# Fitting a minibinder to a ferredoxin-type domain

A phenylalanine stands out from a short helix on the target, a bacterial 2Fe-2S ferredoxin-type domain-containing protein. We explore the surface around it by mutating a 94-residue minibinder. Every structure and binding effect described here is computed, and nothing has been measured.

Target sequence: MPELFFVNENKRIDIGMGMNLREAAIDSEIDVYSNIFTKLFNCRGNGICGTCVVKIEAESIDPPNKIEEKKLKKKLMVDPSLRLACQLNVKNDMKIYTA

Starting binder: SKEEVYQFFKSMAEDMISRMEKYAKENNLKLIDPHIYRDKNGNVVLKAAMEDKNGQYMLFMNVMGLDKDGDPYQKPSMIKTKDPKVAEEHLKQQ

Modelled complex:
Amino acid sequence: MPELFFVNENKRIDIGMGMNLREAAIDSEIDVYSNIFTKLFNCRGNGICGTCVVKIEAESIDPPNKIEEKKLKKKLMVDPSLRLACQLNVKNDMKIYTA
Amino acid sequence: SKEEVYQFFKSMAEDMISRMEKYAKENNLKLIDPHIYRDKNGNVVLKAAMEDKNGQYMLFMNVMGLDKDGDPYQKPSMIKTKDPKVAEEHLKQQ
């Protein structure tokens, strides 16, 4: 089972293959919306807002999808490890940095 | 259809107002005049203010609609002020 390590929260979770990262974080009481702005105006994972931004370190990870490229375009140029949690299905161990 | 797009963003904005109500109660803030309107370009606009115990206002606005490619987008903003006249002007519909 893949292990998720939420570095800022110092929390390790074993999770089923292919689970959505945003849903896994919320189910584990990890707050992917760290400020008032993102708490109020997130799209609940519908992929239209770009507010579920996390930094990912993993041995292997799928490339950003079209939604991630559009919503993160400038941010990906500065830090290519930034992803949208709502767009990632967990396939292997990951270190996750929230806000 | 255009009506389906409008109903989608209106429903999103109503959910955001519900989140604002919860956040304000949990943080002892006064939620002021949360409302939704459609601007002259057809966008759904959400406006509200929250006042803390020190008289500081947080002025919220979120413009939701379709971008030039026909894809959904939103453009939320928040500014702070201690001037109630700035808050009053912010809450006016455009």

That phenylalanine, Phe41, forms a nonpolar patch with target Ile36, Phe37 and Leu40. Nearby on the target are a loop carrying Arg44 and Ile48 and a helix carrying Lys70. The binder meets them mainly with its first helix and its fourth and fifth strands. Each candidate is made from the best design so far, the baseline, and compared with it.

## Pro76→Trp/Met78→Val

What happens when one fifth-strand side chain grows and another shrinks? The candidate is predicted to bind more tightly and becomes the baseline.

Binder Pro76 rests against target Phe37 and Phe41, whereas tryptophan spans Phe41 and Thr51. Valine keeps methionine's contact with Phe37. Elsewhere, binder Phe60 shifts from target Ile36 to Phe37, and binder Arg19 gains a hydrogen bond to the backbone of target Lys39. The broad indole ring may bury more surface, but this pair cannot show which mutation deserves credit.

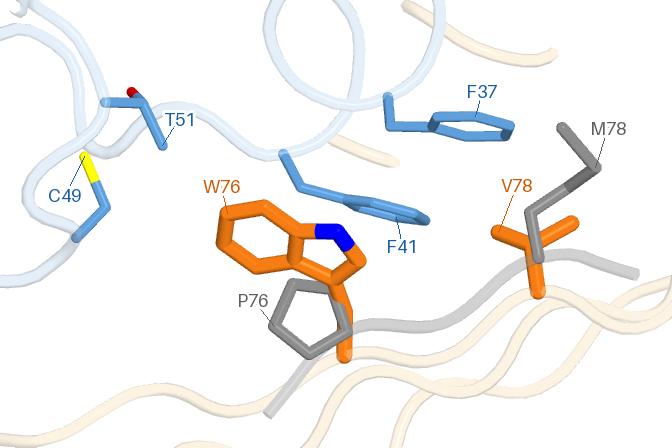
Pro76→Trp/Met78→Val, with old side chains in gray, new ones in orange and target Phe37, Phe41, Cys49 and Thr51 in blue. Here and below, any dashes link polar atoms that lie close in one sampled model; a bond that most other predictions lack is treated as absent in the text.

## Met12→Glu

How does glutamate fare in place of Met12, in the binder's first helix? Predicted binding weakens, so methionine stays.

Met12 lies against target Cys43 and Ile48. With glutamate, the binder cannot be placed reliably, leaving no new contacts to inspect. A likely cost is drawing a charged group out of water and onto a largely nonpolar surface.

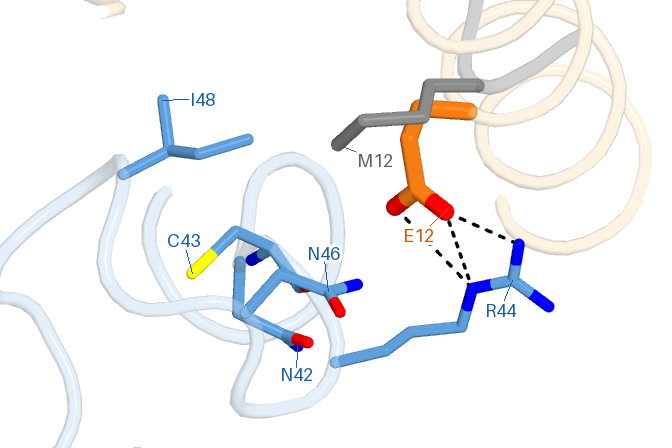
Met12→Glu near target Cys43, Arg44 and Ile48.

## Met20→Arg

What does arginine do at binder position 20, two turns along the helix? This candidate is predicted to bind far more weakly and is dropped.

Met20 nestles against target Leu40 and Phe41, while the mutant has no dependable bound arrangement. Arginine is also long and flexible, but its charged tip probably finds nothing to pair with on these hydrocarbon side chains.

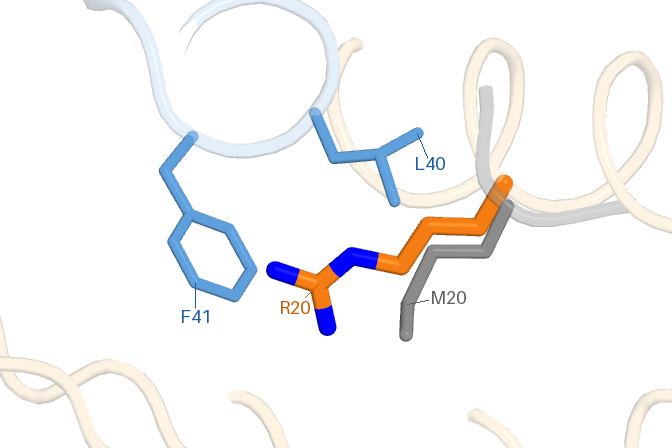
Met20→Arg beside target Leu40 and Phe41.

## Arg19→Leu/Tyr73→Gln

What if the binder takes leucine at helix position 19 and glutamine at strand position 73? The pair is expected to bind more weakly, and the baseline stands.

Arg19 hydrogen-bonds to the backbone of target Lys39, Leu40 and Asn42 and leans on Leu40 and Arg44. Tyr73 only grazes target Ile48 and Lys71. The mutant's placement is uncertain, but arginine has more to lose, making its removal the likelier cause.

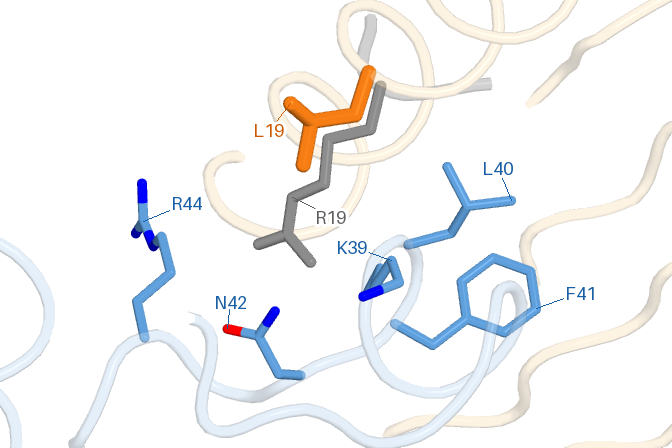
Arg19→Leu with target Lys39, Leu40, Asn42 and Arg44.

## Arg19→Leu

And Arg19→Leu alone? It too is predicted to bind more weakly, again without a trustworthy bound structure, so arginine remains.

This mutation is therefore enough to do harm. Leucine offers nonpolar surface, but its side chain cannot donate hydrogen bonds to backbone carbonyls. Those bonds apparently outweigh any repulsion between binder Arg19 and nearby target Arg44.

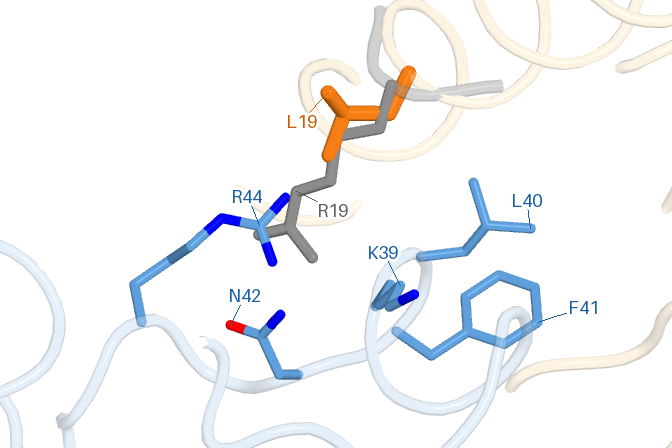
Arg19→Leu alone, beside target Lys39, Leu40, Phe41, Asn42 and Arg44.

## Gln74→Ile

What comes of exchanging the binder's polar Gln74 for isoleucine? Tighter binding is predicted, and the mutation joins the baseline.

From the fifth strand, glutamine hydrogen-bonds to the backbone of target Phe41. Isoleucine gives that up and settles against target Cys43 and Ile48, while binder Met12 loses touch with Ile48. Nonpolar packing seems worth more here than the hydrogen bond, and isoleucine's branched shape generally suits a strand.

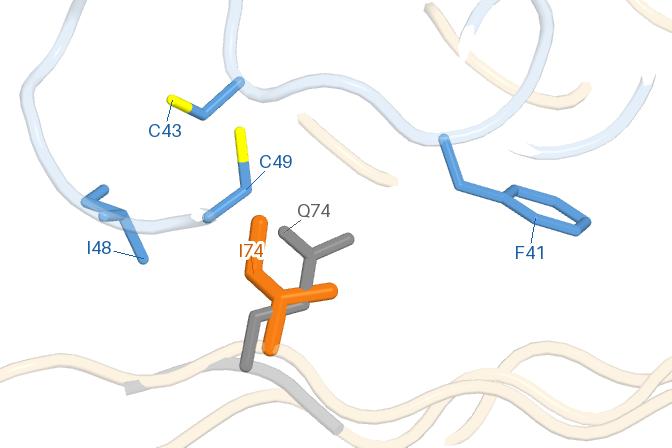
Gln74→Ile among target Phe41, Cys43, Ile48 and Cys49.

## Asn62→Gln

How does the binder respond when Asn62, in its fourth strand, lengthens to glutamine? It is predicted to bind more weakly, so asparagine is retained.

Both amides touch target Phe41, but binder Trp76 loses its contact with target Thr51. The extra methylene may nudge the surrounding packing out of place.

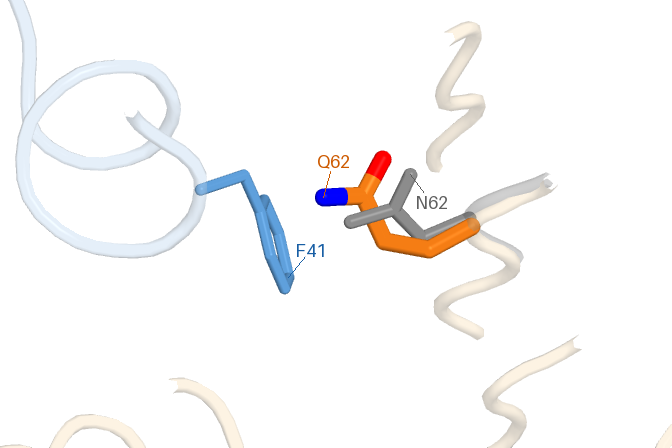
Asn62→Gln next to target Phe41.

## Phe8→Leu/Arg19→Lys

What about leucine for Phe8 and lysine for Arg19, both in the binder's first helix? Modelled binding is weaker, and neither is carried forward.

Phe8 contacts target Ile48, whereas leucine meets Asn46. Lysine still touches target Leu40 but makes none of arginine's backbone hydrogen bonds. Binder Asp15 loses its salt bridge to target Arg44, and binder Tyr23 and Phe60 part from Leu40. In return, binder Ser11 hydrogen-bonds to Arg44 and binder Met12 regains Ile48. Positive charge alone seems a poor substitute for arginine's forked tip, though the mutation at position 8 may share the blame.

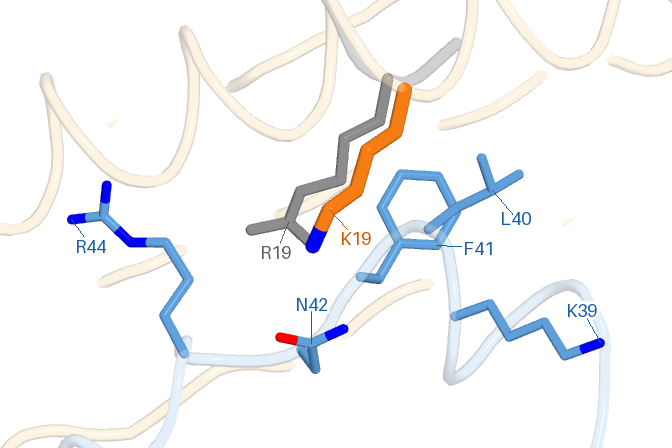
Arg19→Lys with target Lys39, Leu40, Asn42 and Arg44.

## Asp69→Glu

What follows when binder Asp69 becomes the longer glutamate? Predicted binding is about the same, and the baseline keeps aspartate.

Either acid forms a salt bridge with target Lys70. Position 69 sits in a loop and faces a flexible lysine, which probably lets the pair absorb the difference in length.

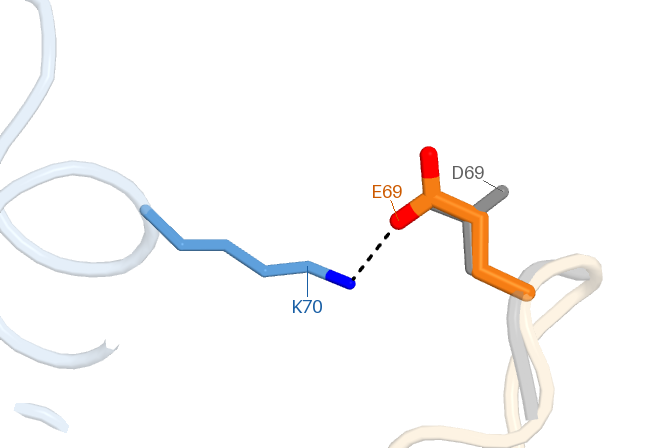
Asp69→Glu facing target Lys70.

## Phe60→Ile

How does isoleucine compare with Phe60 in the binder's fourth strand? The candidate is predicted to bind far more tightly and takes over as the baseline.

Phenylalanine touches target Phe37, Leu40 and Phe41, while isoleucine touches only Phe41. Binder Met58 now reaches Phe37, and binder Asn62 leaves Phe41. These contacts do not explain so large a gain. Perhaps the smaller, strand-favoring side chain relieves crowding and lets the surfaces sit together more comfortably.

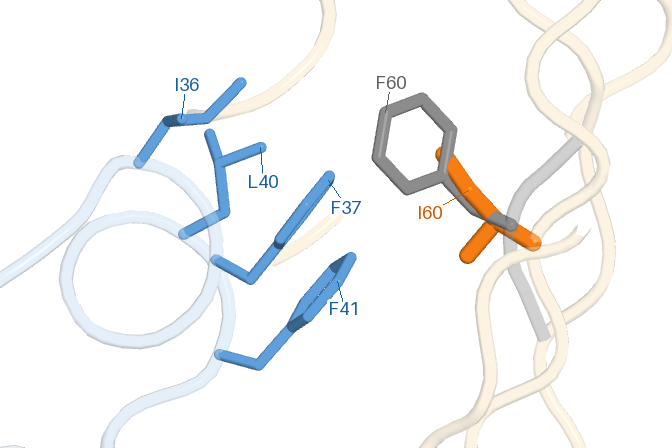
Phe60→Ile opposite target Ile36, Phe37, Leu40 and Phe41.

## Ser18→Glu

What is the effect of glutamate in place of binder Ser18? Expected binding hardly moves, and the mutation is not adopted.

Neither side chain holds a lasting contact with the target. Although this helix position adjoins binder Arg19, its new charge can presumably stay in water.

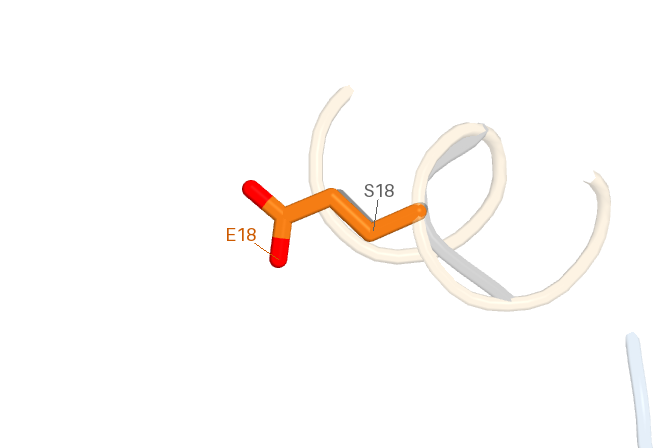
Ser18→Glu, with no target residue near enough to draw.

## Phe9→Trp

What does tryptophan do in place of Phe9 in the same helix? The design is predicted to bind more weakly, so phenylalanine stays.

Both rings meet target Ile48, but with tryptophan, binder Ile74 loses a contact it has in the baseline with target Cys49. The added bulk finds no new partner and may disturb its neighbors.

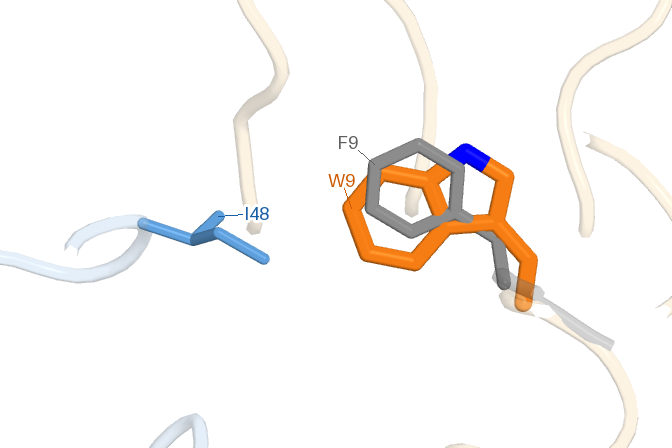
Phe9→Trp beside target Ile48.

## Met50→Ile

How does Met50→Ile, in the binder's third strand, turn out? Computed binding is essentially unchanged, and methionine is kept.

Met50 merely brushes target Leu40, and isoleucine makes no persistent contact. There seems to be little at stake on this fringe of the interface.

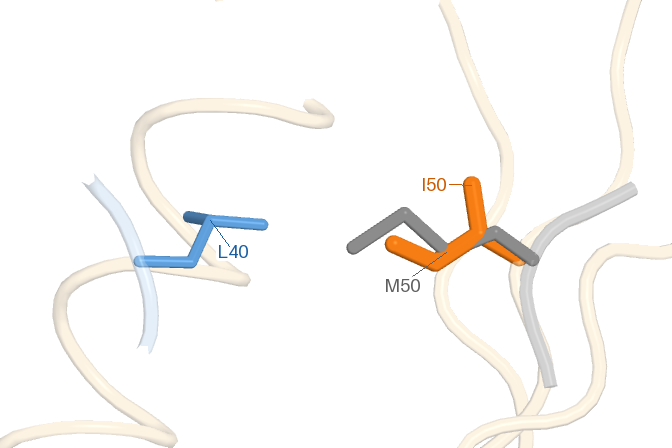
Met50→Ile near target Leu40.

## Met16→Leu/Tyr73→Arg

What happens with leucine at binder helix position 16 and arginine at strand position 73? Much weaker binding is predicted, and both are discarded.

Met16 presses on target Phe41, while Tyr73 lightly skims target Ile48 and Lys71. The mutant complex is too uncertain to read contacts from. Branched leucine may fit poorly where slender methionine lies, or arginine may be repelled by Lys71. The pair cannot separate these explanations.

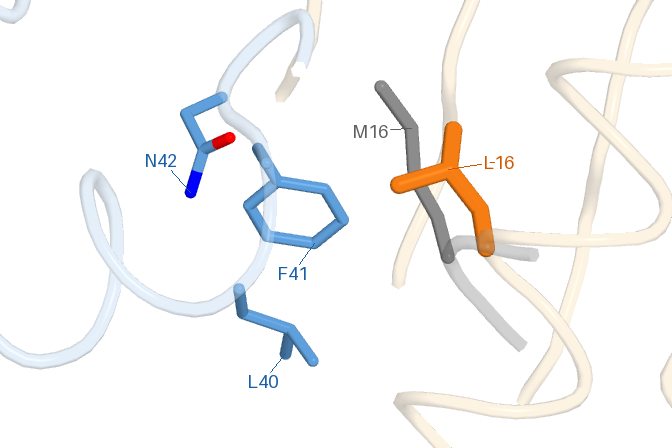
Met16→Leu with target Leu40, Phe41 and Asn42.

## Asn54→Asp

What if binder Asn54 becomes aspartate? The candidate is predicted to bind about as tightly as the baseline, which stays in place.

This loop position has no regular target partner as either amide or acid, so the added charge probably goes unfelt.

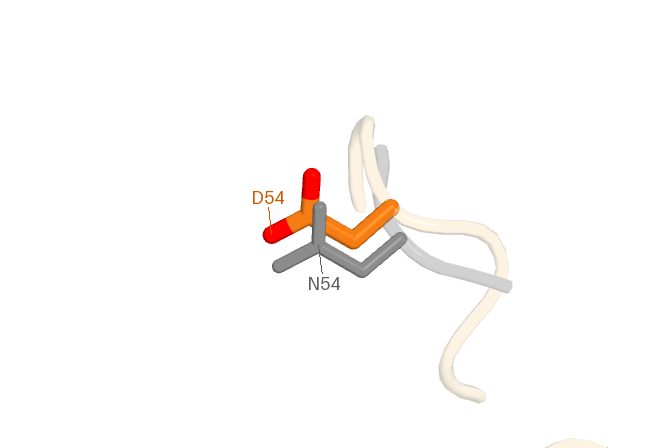
Asn54→Asp, with no target residue within drawing range.

## Trp76→Tyr

How does tyrosine compare with the binder's Trp76? Binding is expected to weaken, and tryptophan remains.

In the current baseline, tryptophan covers target Phe37, Thr38, Phe41 and Thr51. Tyrosine keeps the phenylalanines but misses the threonines. Because this mutation comes alone, it suggests that the reach of the larger ring system matters beyond simply being aromatic.

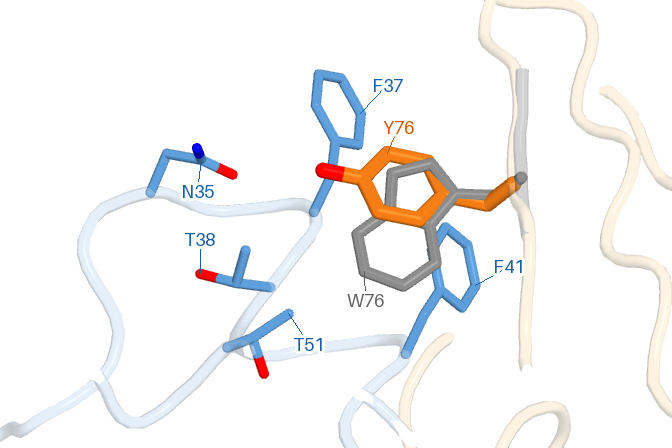
Trp76→Tyr among target Phe37, Thr38, Phe41 and Thr51.

## Tyr23→Met/Met58→Val

What results from methionine at binder helix position 23 and valine at strand position 58? Predicted binding holds roughly level, and the baseline is unchanged.

Methionine takes over tyrosine's contacts with target Ile36 and Leu40, and valine preserves the contact with target Phe37. At least in combination, these positions appear to accept other nonpolar shapes.

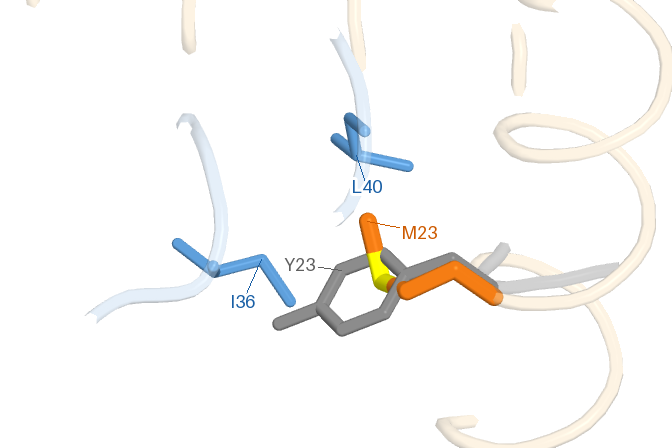
Tyr23→Met beside target Ile36 and Leu40.

## The resulting design and what the target wants

The best design carries Phe60→Ile/Gln74→Ile/Pro76→Trp/Met78→Val. It is predicted to bind far more tightly than the starting binder, and its interface is modelled with confidence.

Final binder: SKEEVYQFFKSMAEDMISRMEKYAKENNLKLIDPHIYRDKNGNVVLKAAMEDKNGQYMLIMNVMGLDKDGDPYIKWSVIKTKDPKVAEEHLKQQ

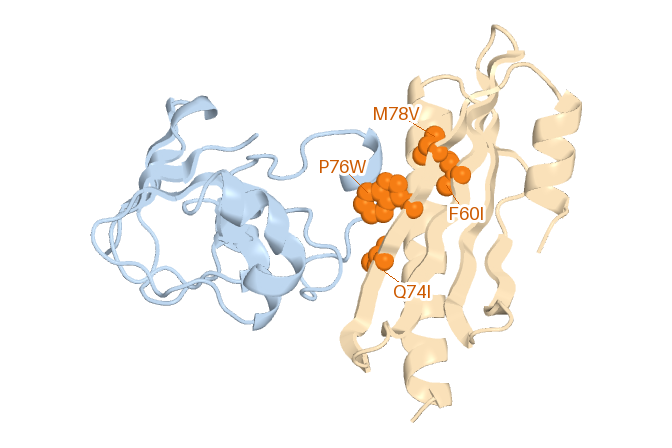
The whole final complex, with the target pale blue, the binder pale orange and side chains that differ from the start as orange spheres.

The predictions favor a well-fitted nonpolar cover for target Phe41 and its neighbors: methionines at binder positions 16 and 20, compact isoleucine at 60 and broad tryptophan at 76. Binder positions 23, 58 and 78 extend this cover, with some apparent freedom of shape at 23 and 58. Against the target loop bearing Cys43, Ile48 and Cys49, the favored binder residues are again nonpolar: Phe8, Phe9, Met12 and Ile74.

Polar contacts frame that surface. Binder Arg19 hydrogen-bonds to the target backbone, Asp15 pairs with target Arg44, and acids at binder positions 67, 69 and 71 surround target Lys70, with either acid serving at 69.

The predictions argue against putting charge into the nonpolar contacts at binder positions 12 and 20, replacing Arg19, enlarging Phe9 or Asn62, shrinking Trp76, or combining Met16→Leu with Tyr73→Arg. They reward side chains sized to their place, which here means a large ring at 76 and a smaller, branched side chain at 60.